The target was a bacterial cupin, with this sequence: MTSIETKIAALGLVPHPEGGYYRQTFVSSQTLPNGRPAATSILFLLTHDNSSNFHRLDAEEIWYYHGGDPLTVHMIDALGAYSEIRIGPDSEAGQVLQAVVPPHVWFGSSVPTPTLGKAGWALVGCMVSPGFNFAGFELADRASLSSAHPEHTEIIGKLTRATD

The starting design was a 69-residue minibinder: DEELEELKEDALQYKKDYIRLFVAFVILYNDGDYEMAKEHFKFFLKEKKAFQKKLIKFLKKLKEVLEKQ

Structure prediction before any mutation:
Amino acid sequence: MTSIETKIAALGLVPHPEGGYYRQTFVSSQTLPNGRPAATSILFLLTHDNSSNFHRLDAEEIWYYHGGDPLTVHMIDALGAYSEIRIGPDSEAGQVLQAVVPPHVWFGSSVPTPTLGKAGWALVGCMVSPGFNFAGFELADRASLSSAHPEHTEIIGKLTRATD
Amino acid sequence: DEELEELKEDALQYKKDYIRLFVAFVILYNDGDYEMAKEHFKFFLKEKKAFQKKLIKFLKKLKEVLEKQ
Repeated sequence: MTSIETKIAALGLVPHPEGGYYRQTFVSSQTLPNGRPAATSILFLLTHDNSSNFHRLDAEEIWYYHGGDPLTVHMIDALGAYSEIRIGPDSEAGQVLQAVVPPHVWFGSSVPTPTLGKAGWALVGCMVSPGFNFAGFELADRASLSSAHPEHTEIIGKLTRATD
Repeated sequence: DEELEELKEDALQYKKDYIRLFVAFVILYNDGDYEMAKEHFKFFLKEKKAFQKKLIKFLKKLKEVLEKQ
């Protein structure tokens, strides 16, 4: 029987600090003046019980649907506006095959609890430009993010760790 | 005590998270992905310190609760 664990192993994925499982598959040979690669890309796998917590990058990130269940990218911009993008194969249901997350936007992602006929996982490609590094990566603190955006405490609570 | 239970669950989540980062570091290192392994190790050390702070906070509250019993 194929399992989520077998897929993670077959793709060489490891746990990501934000949640989910990833493997970097591309680092551009072109570099910016500060030595940062022009782009990087990963495979990224989420499960219904392993969401991507709210985080923020200093770069653009493009999500590309590859397989499995549809997923939702949740965003809170600097002005506190909330939005969602549903990534998946069913364009008639409002899903998109790819989406862009702008720099400096808080975002996280979730896969719905599977029902009959659902895989229980979602696989995407994520490209970051300029290329990803952890120096430009920030995980949200639940207390701080909730204080900054009190109108969104429910989704923040779902996609953050408990903090002071 | 509601606060005690929240502090306990918070500390347990931080423990789980830093262990996951250490596992990722080991896998990346063994696969020869040394640049990513190095970055994961740095993040692991930060998360270990965060866990230690959460654990201390939980233990201090536990002591307070037990002394009121």

The site took in a strand-rich stretch of the target around Val14, Pro15, Pro17, Tyr22 and Arg23, the aromatic residues Phe134 and Phe137, and a C-terminal loop bearing Arg161 and Asp164. The binder met it with two helices. From the first, Ala24, Ile27 and Leu28 surrounded the target's Val14, while Arg20 and Leu21 lay against the prolines. From the second, His40 and Phe43 reached Pro17 and the aromatic rings. Salt bridges joined binder and target at Arg23, Arg161 and Asp164.

All structures here were computed, and every verdict on binding was a prediction drawn from a modeled interface, not a measurement. Each round altered the best design so far, called the incumbent, and was judged against it.

## Round 1: D31R and E47F

The first round looked at D31R together with E47F, and the predicted call was greatly enhanced binding. On the first helix, Asp31 had formed a salt bridge with the target's Arg23, whereas the longer Arg31 hydrogen-bonded to the backbone of Gly12. On the second, Glu47 had paired with the target's Arg161, whereas Phe47 rested against Leu139. The binder's Met36 also lost touch with Tyr22.

A backbone hydrogen bond and a nonpolar contact may have been worth more than the salt bridges, since charged groups pay heavily to shed water. Neither substitution could claim the gain alone, and both were carried forward.

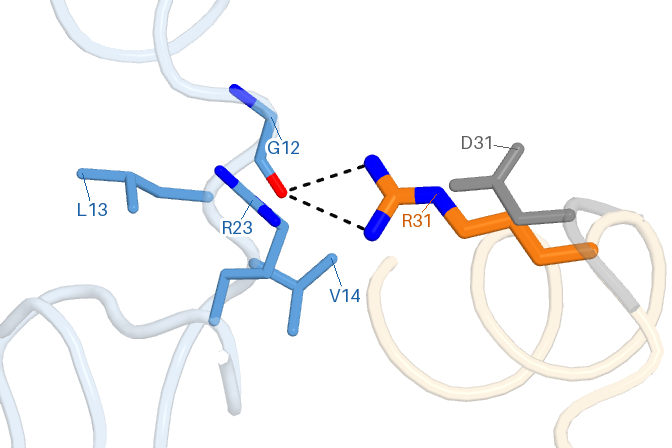
D31R is shown with the old side chain in gray, the new one in orange, and the target's Gly12, Leu13, Val14 and Arg23 in blue. Here and below, any dashes link polar atoms that lie close in one sampled model; the text counts only contacts that most of the models share.

## Round 2: Q13M

When the binder took on Q13M, the predicted result was essentially no change in binding. Gln13, on the first helix, had only grazed the target's Arg161, and methionine settled against it more fully. A flexible, nonpolar chain can lie along an arginine's hydrocarbon stem, but that apparently added little here. The incumbent kept Gln13.

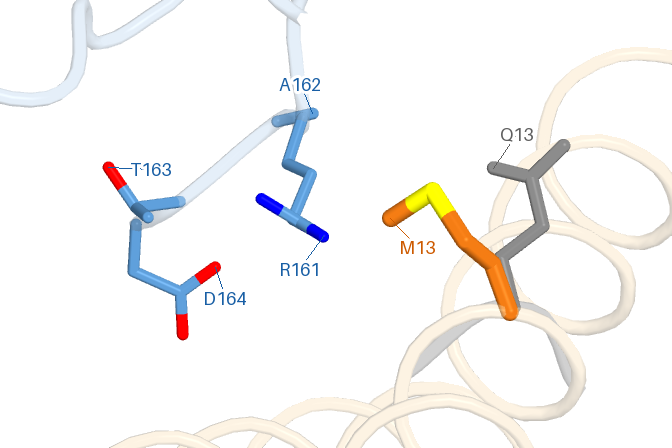
Close-up of Q13M beside the target's Arg161, Ala162, Thr163 and Asp164.

## Round 3: R31S

With R31S made, recognition of the target was predicted to deteriorate. Serine made no lasting contact, so the hydrogen bond to the backbone of the target's Gly12 disappeared, and the binder's Leu28 also came away from Val14. Serine can donate a hydrogen bond too, which suggested that it lacked the necessary reach. Arg31 stayed.

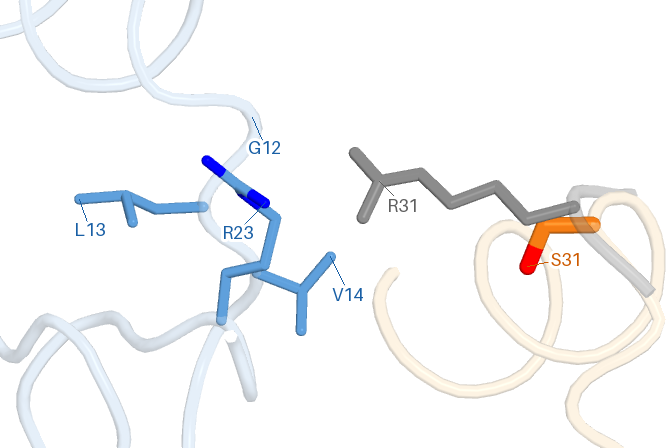
Close-up of R31S with the target's Gly12, Leu13, Val14 and Arg23.

## Round 4: K54Q

Following K54Q, the modeled complex showed about the same binding. Lys54, on the second helix, had bridged to the target's Asp164 in the starting design but had no persistent partner in the incumbent. Glutamine found none either, so removing the charge presumably cost nothing. The substitution was not adopted.

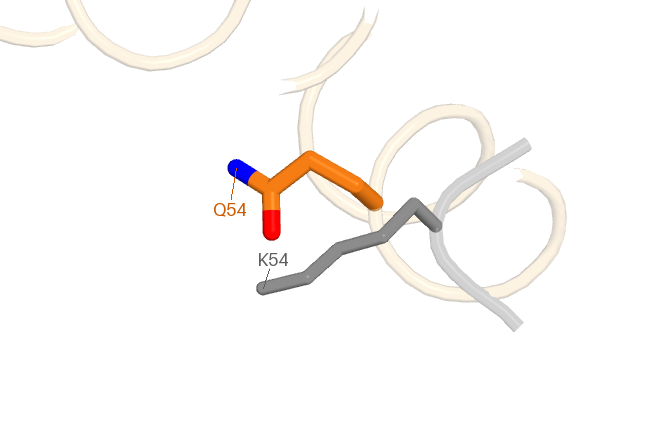
Close-up of K54Q, with no target residue near enough to be drawn.

## Round 5: I27A and F47Y

As for the variant with I27A and F47Y, it was predicted to bind the target worse. The binder's Ile27 had sat against the target's Val14, which alanine could scarcely reach, while Tyr47 kept phenylalanine's contact with Leu139. Thinner nonpolar cover over Val14 was the more visible explanation, although the added hydroxyl could also have carried a cost. Both substitutions were dropped.

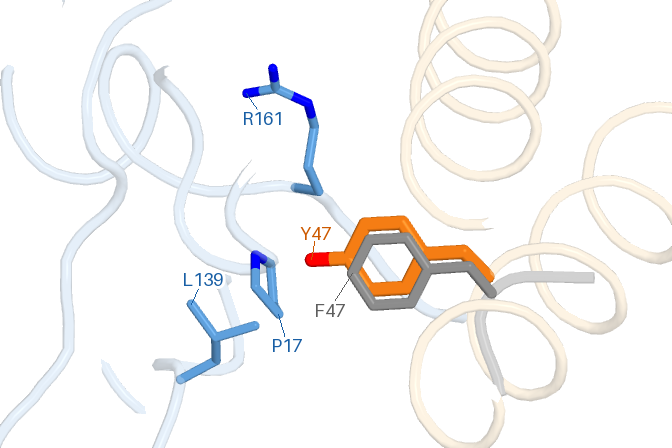
Close-up of F47Y with the target's Pro17, Leu139 and Arg161.

## Round 6: K16R and R31G

In predicted binding, the variant carrying K16R and R31G underperformed the incumbent. Position 16, on the first helix, held no contact with the target as either lysine or arginine. Gly31 forfeited the hydrogen bond to the target's Gly12, and glycine also tends to loosen helices. The resemblance to R31S pointed to position 31, though K16R was not tested separately. Neither was kept.

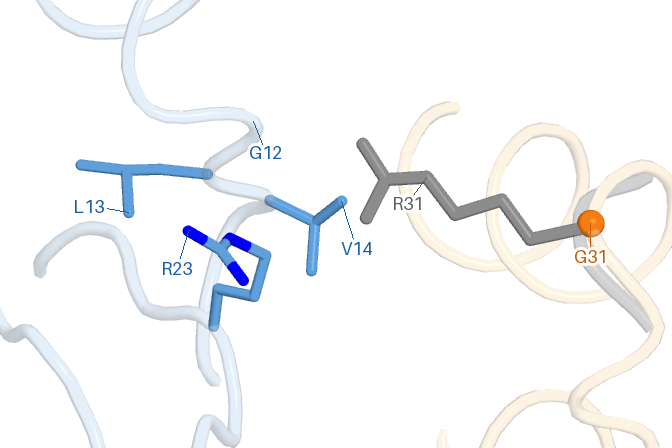
Close-up of R31G near the target's Gly12, Leu13, Val14 and Arg23.

## Round 7: K16R and A24V

This round looked at K16R with A24V, and the predicted call was sharply reduced binding. The variant could not be placed reliably on the target, leaving no new contacts to read. In the incumbent, the binder's Ala24 had nestled against the target's Val14 and Pro15, while Lys16 stood clear. Branched valine may have been too bulky for so close an approach, although the pairing left that unproven. Both were discarded.

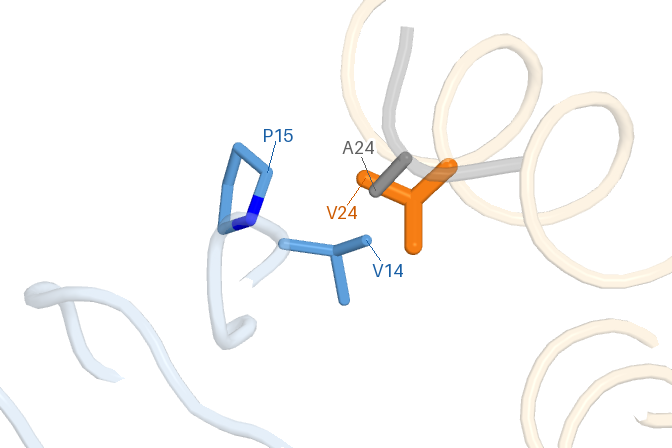
Close-up of A24V with the target's Val14 and Pro15.

## Round 8: E39Q and F47H

When the binder took on E39Q and F47H, the result was a large predicted loss of binding, with no trustworthy model of the complex. On the second helix, Glu39 had lain against the target's Phe134, and Phe47 against Leu139. Histidine is smaller and more polar than phenylalanine, so it plausibly made a poorer partner for leucine, but removing the charge at position 39 could also have mattered. The incumbent stood.

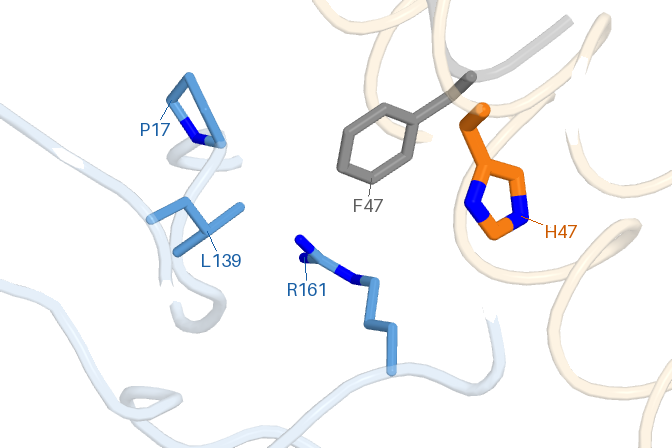
Close-up of F47H with the target's Pro17, Leu139 and Arg161.

## Round 9: D17V and L28T

With D17V and L28T made, recognition of the target was expected to deteriorate. The binder's Val17 leaned on the target's Arg161, which Asp17 had only brushed, but Thr28 nearly lost the contact that leucine had made with Val14. New contacts from the binder's Lys46, Phe47 and Ala50 to Thr163 did not make up the difference.

As in round 5, a shorter side chain beside Val14 accompanied the loss, though valine and threonine are also both mediocre helix formers. Neither substitution was retained.

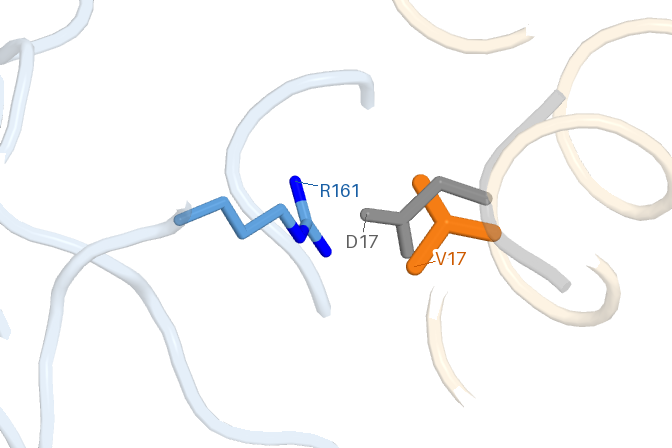
Close-up of D17V beside the target's Arg161.

## Round 10: A50N

Following A50N, the modeled complex showed improved binding. Ala50, on the second helix, had made no regular contact, whereas asparagine just reached the target's Thr163. The binder's Lys54, a turn farther along, gained a hydrogen bond to the backbone of Asp164. A modest polar side chain may have helped this loop settle against the helix, since its own contact seemed too light to explain the gain. A50N joined the incumbent.

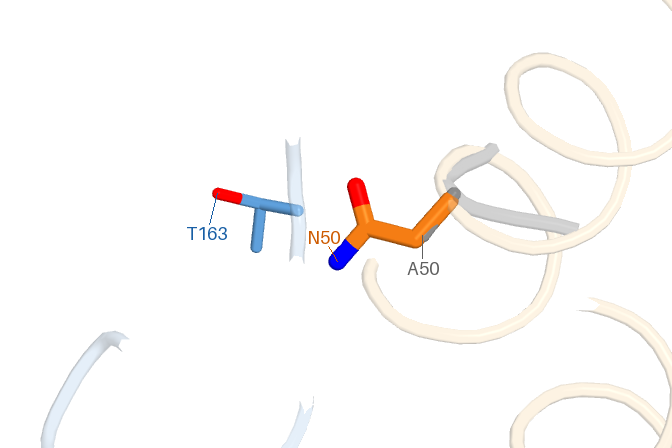
Close-up of A50N beside the target's Thr163.

## Round 11: F43I

As for the F43I variant, it was predicted to bind worse. The binder's Phe43 had spanned the target's Pro17, Phe134 and Phe137. Isoleucine held on to Pro17 and Phe134 but missed Phe137, and the bond from the binder's Lys54 to the Asp164 backbone vanished too. Being nonpolar was apparently not enough, and the breadth of an aromatic ring seemed to matter. Phe43 remained.

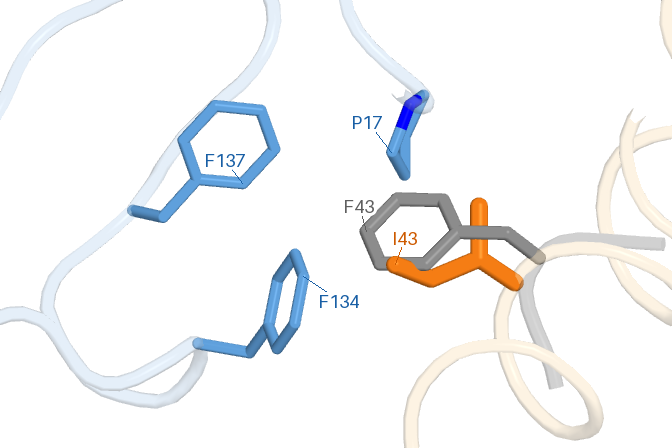
Close-up of F43I among the target's Pro17, Phe134 and Phe137.

## Round 12: K54Q

In predicted binding, the K54Q variant outperformed the incumbent, which now carried Asn50. Lys54 had hydrogen-bonded to the backbone of the target's Ala162 and Asp164 and pressed against Ala162 and Thr163. Glutamine only skimmed the latter pair. Elsewhere, however, the binder's Asp10 met Ala162, and its His40 gained both a hydrogen bond to the Pro15 backbone and contact with Phe134.

The local contacts did not explain the improvement, which may have come from a better seating of the whole binder. The same substitution had been neutral in round 4, so its value appeared to depend on position 50. This time it was carried forward.

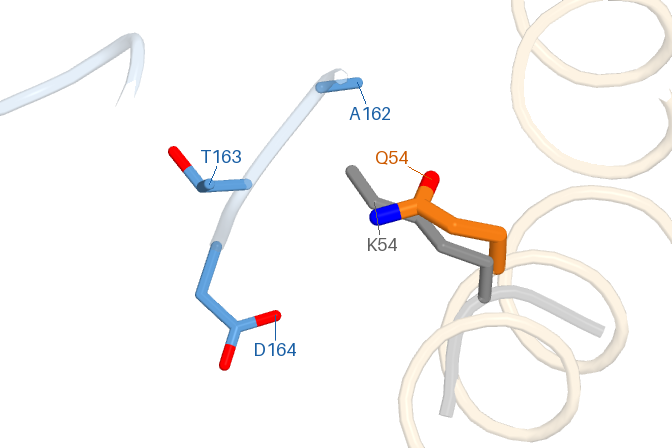
Close-up of K54Q with the target's Ala162, Thr163 and Asp164.

## Round 13: V23I

This round looked at V23I, and the predicted call was no real effect on binding. Neither valine nor isoleucine at this position on the first helix engaged the target, so a conservative change had little to act on. The binder kept Val23.

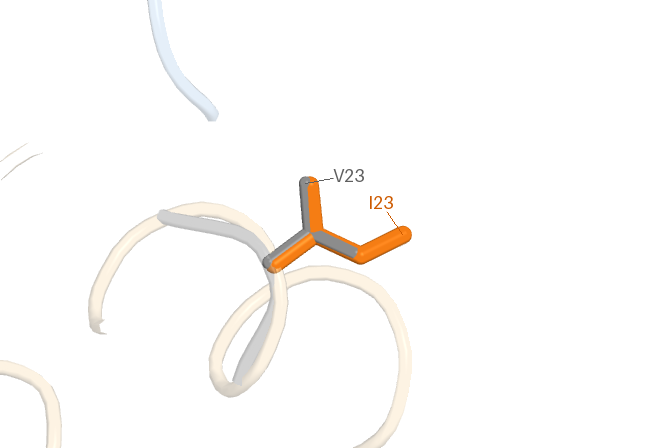
Close-up of V23I, with no target residue within drawing range.

## Round 14: R20M and A24E

When the binder took on R20M and A24E, the predicted result was a severe loss of binding, and no dependable bound arrangement emerged. The binder's Arg20 had lain along the target's Pro15 and hydrogen-bonded to the Gly20 backbone, a bond methionine's side chain could not supply. Glutamate at position 24 would have brought bulk and charge up to the nonpolar Val14 and Pro15. Either could have been responsible, and both were rejected.

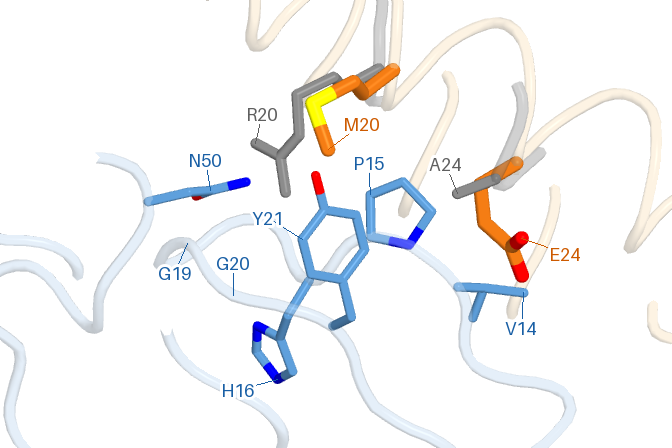
Close-up of R20M and A24E with the target's Val14, Pro15, His16, Gly19, Gly20, Tyr21 and Asn50.

## Round 15: Q13E

With Q13E made, recognition of the target was predicted to deteriorate badly. Gln13 by now rested on the target's Arg161, and glutamate turned that contact into a salt bridge. The binder's Tyr14 gained a hydrogen bond to the Thr163 backbone, while its His40 lost Phe134.

These contacts hardly accounted for so large a drop. Because uncharged methionine had been tolerated earlier, one possibility was that another negative charge near the binder's Asp10 and Asp17 was unwelcome. Gln13 was retained.

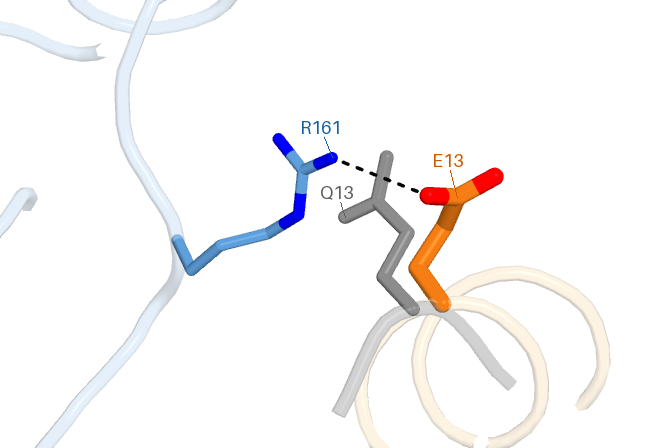
Close-up of Q13E beside the target's Arg161.

## Round 16: Q54F

Following Q54F, the modeled complex showed strongly impaired binding. Phenylalanine lost even glutamine's light touch on the target's Ala162 and Thr163. On the first helix, the binder's Gln13 and Tyr14 came away from Arg161, and Arg20 lost its hydrogen bond to Gly20. Added contact between the binder's Asp17 and Arg161, and between Arg31 and Gly12, did not compensate. A rigid, nonpolar ring seemed to disturb the fit beside this loop, where flexible polar chains had been accommodated. Gln54 stayed.

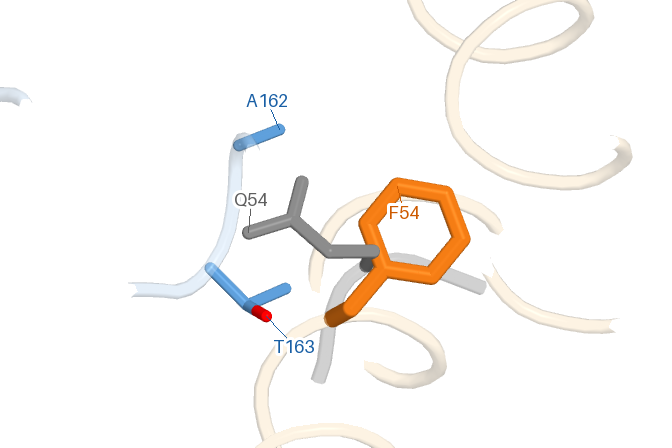
Close-up of Q54F with the target's Ala162 and Thr163.

## The resulting design

The best design overall came from round 12 and carried D31R, E47F, A50N and K54Q. Its modeled interface was confident, and it was predicted to bind far better than the starting design.

Its sequence was: DEELEELKEDALQYKKDYIRLFVAFVILYNRGDYEMAKEHFKFFLKFKKNFQKQLIKFLKKLKEVLEKQ

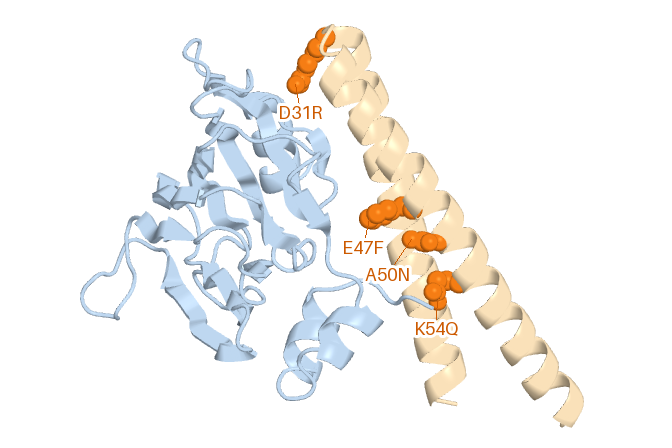
The whole final complex, with the target in pale blue, the binder in pale orange, and the side chains that differ from the start as orange spheres.

On the first helix, the predictions favored a small Ala24 against the target's Val14 and Pro15, with the larger, nonpolar Ile27 and Leu28 covering Val14. They also favored long hydrogen-bond donors, Arg20 and Arg31, reaching the target's backbone at Gly20 and Gly12. On the second helix, they favored aromatic rings, with Phe43 across the target's Pro17, Phe134 and Phe137, and Phe47 on Leu139. The binder's His40, never varied, bonded to Pro15 and Tyr22. The evidence for positions 20, 24, 27, 28 and 47 came only from paired substitutions.

Beside the target's C-terminal loop, the predictions favored neutral polar residues, Asn50 together with Gln54, while the binder's Asp17 paired with Arg161 and its Lys53 and Lys57 with Asp164. They disfavored glutamate at position 13, phenylalanine at 54, very short side chains at 31 and isoleucine at 43, and probably also added bulk at 24 or thinner cover over Val14. Overall, close nonpolar fit and bonds to the target's backbone were better guides to predicted binding than additional salt bridges.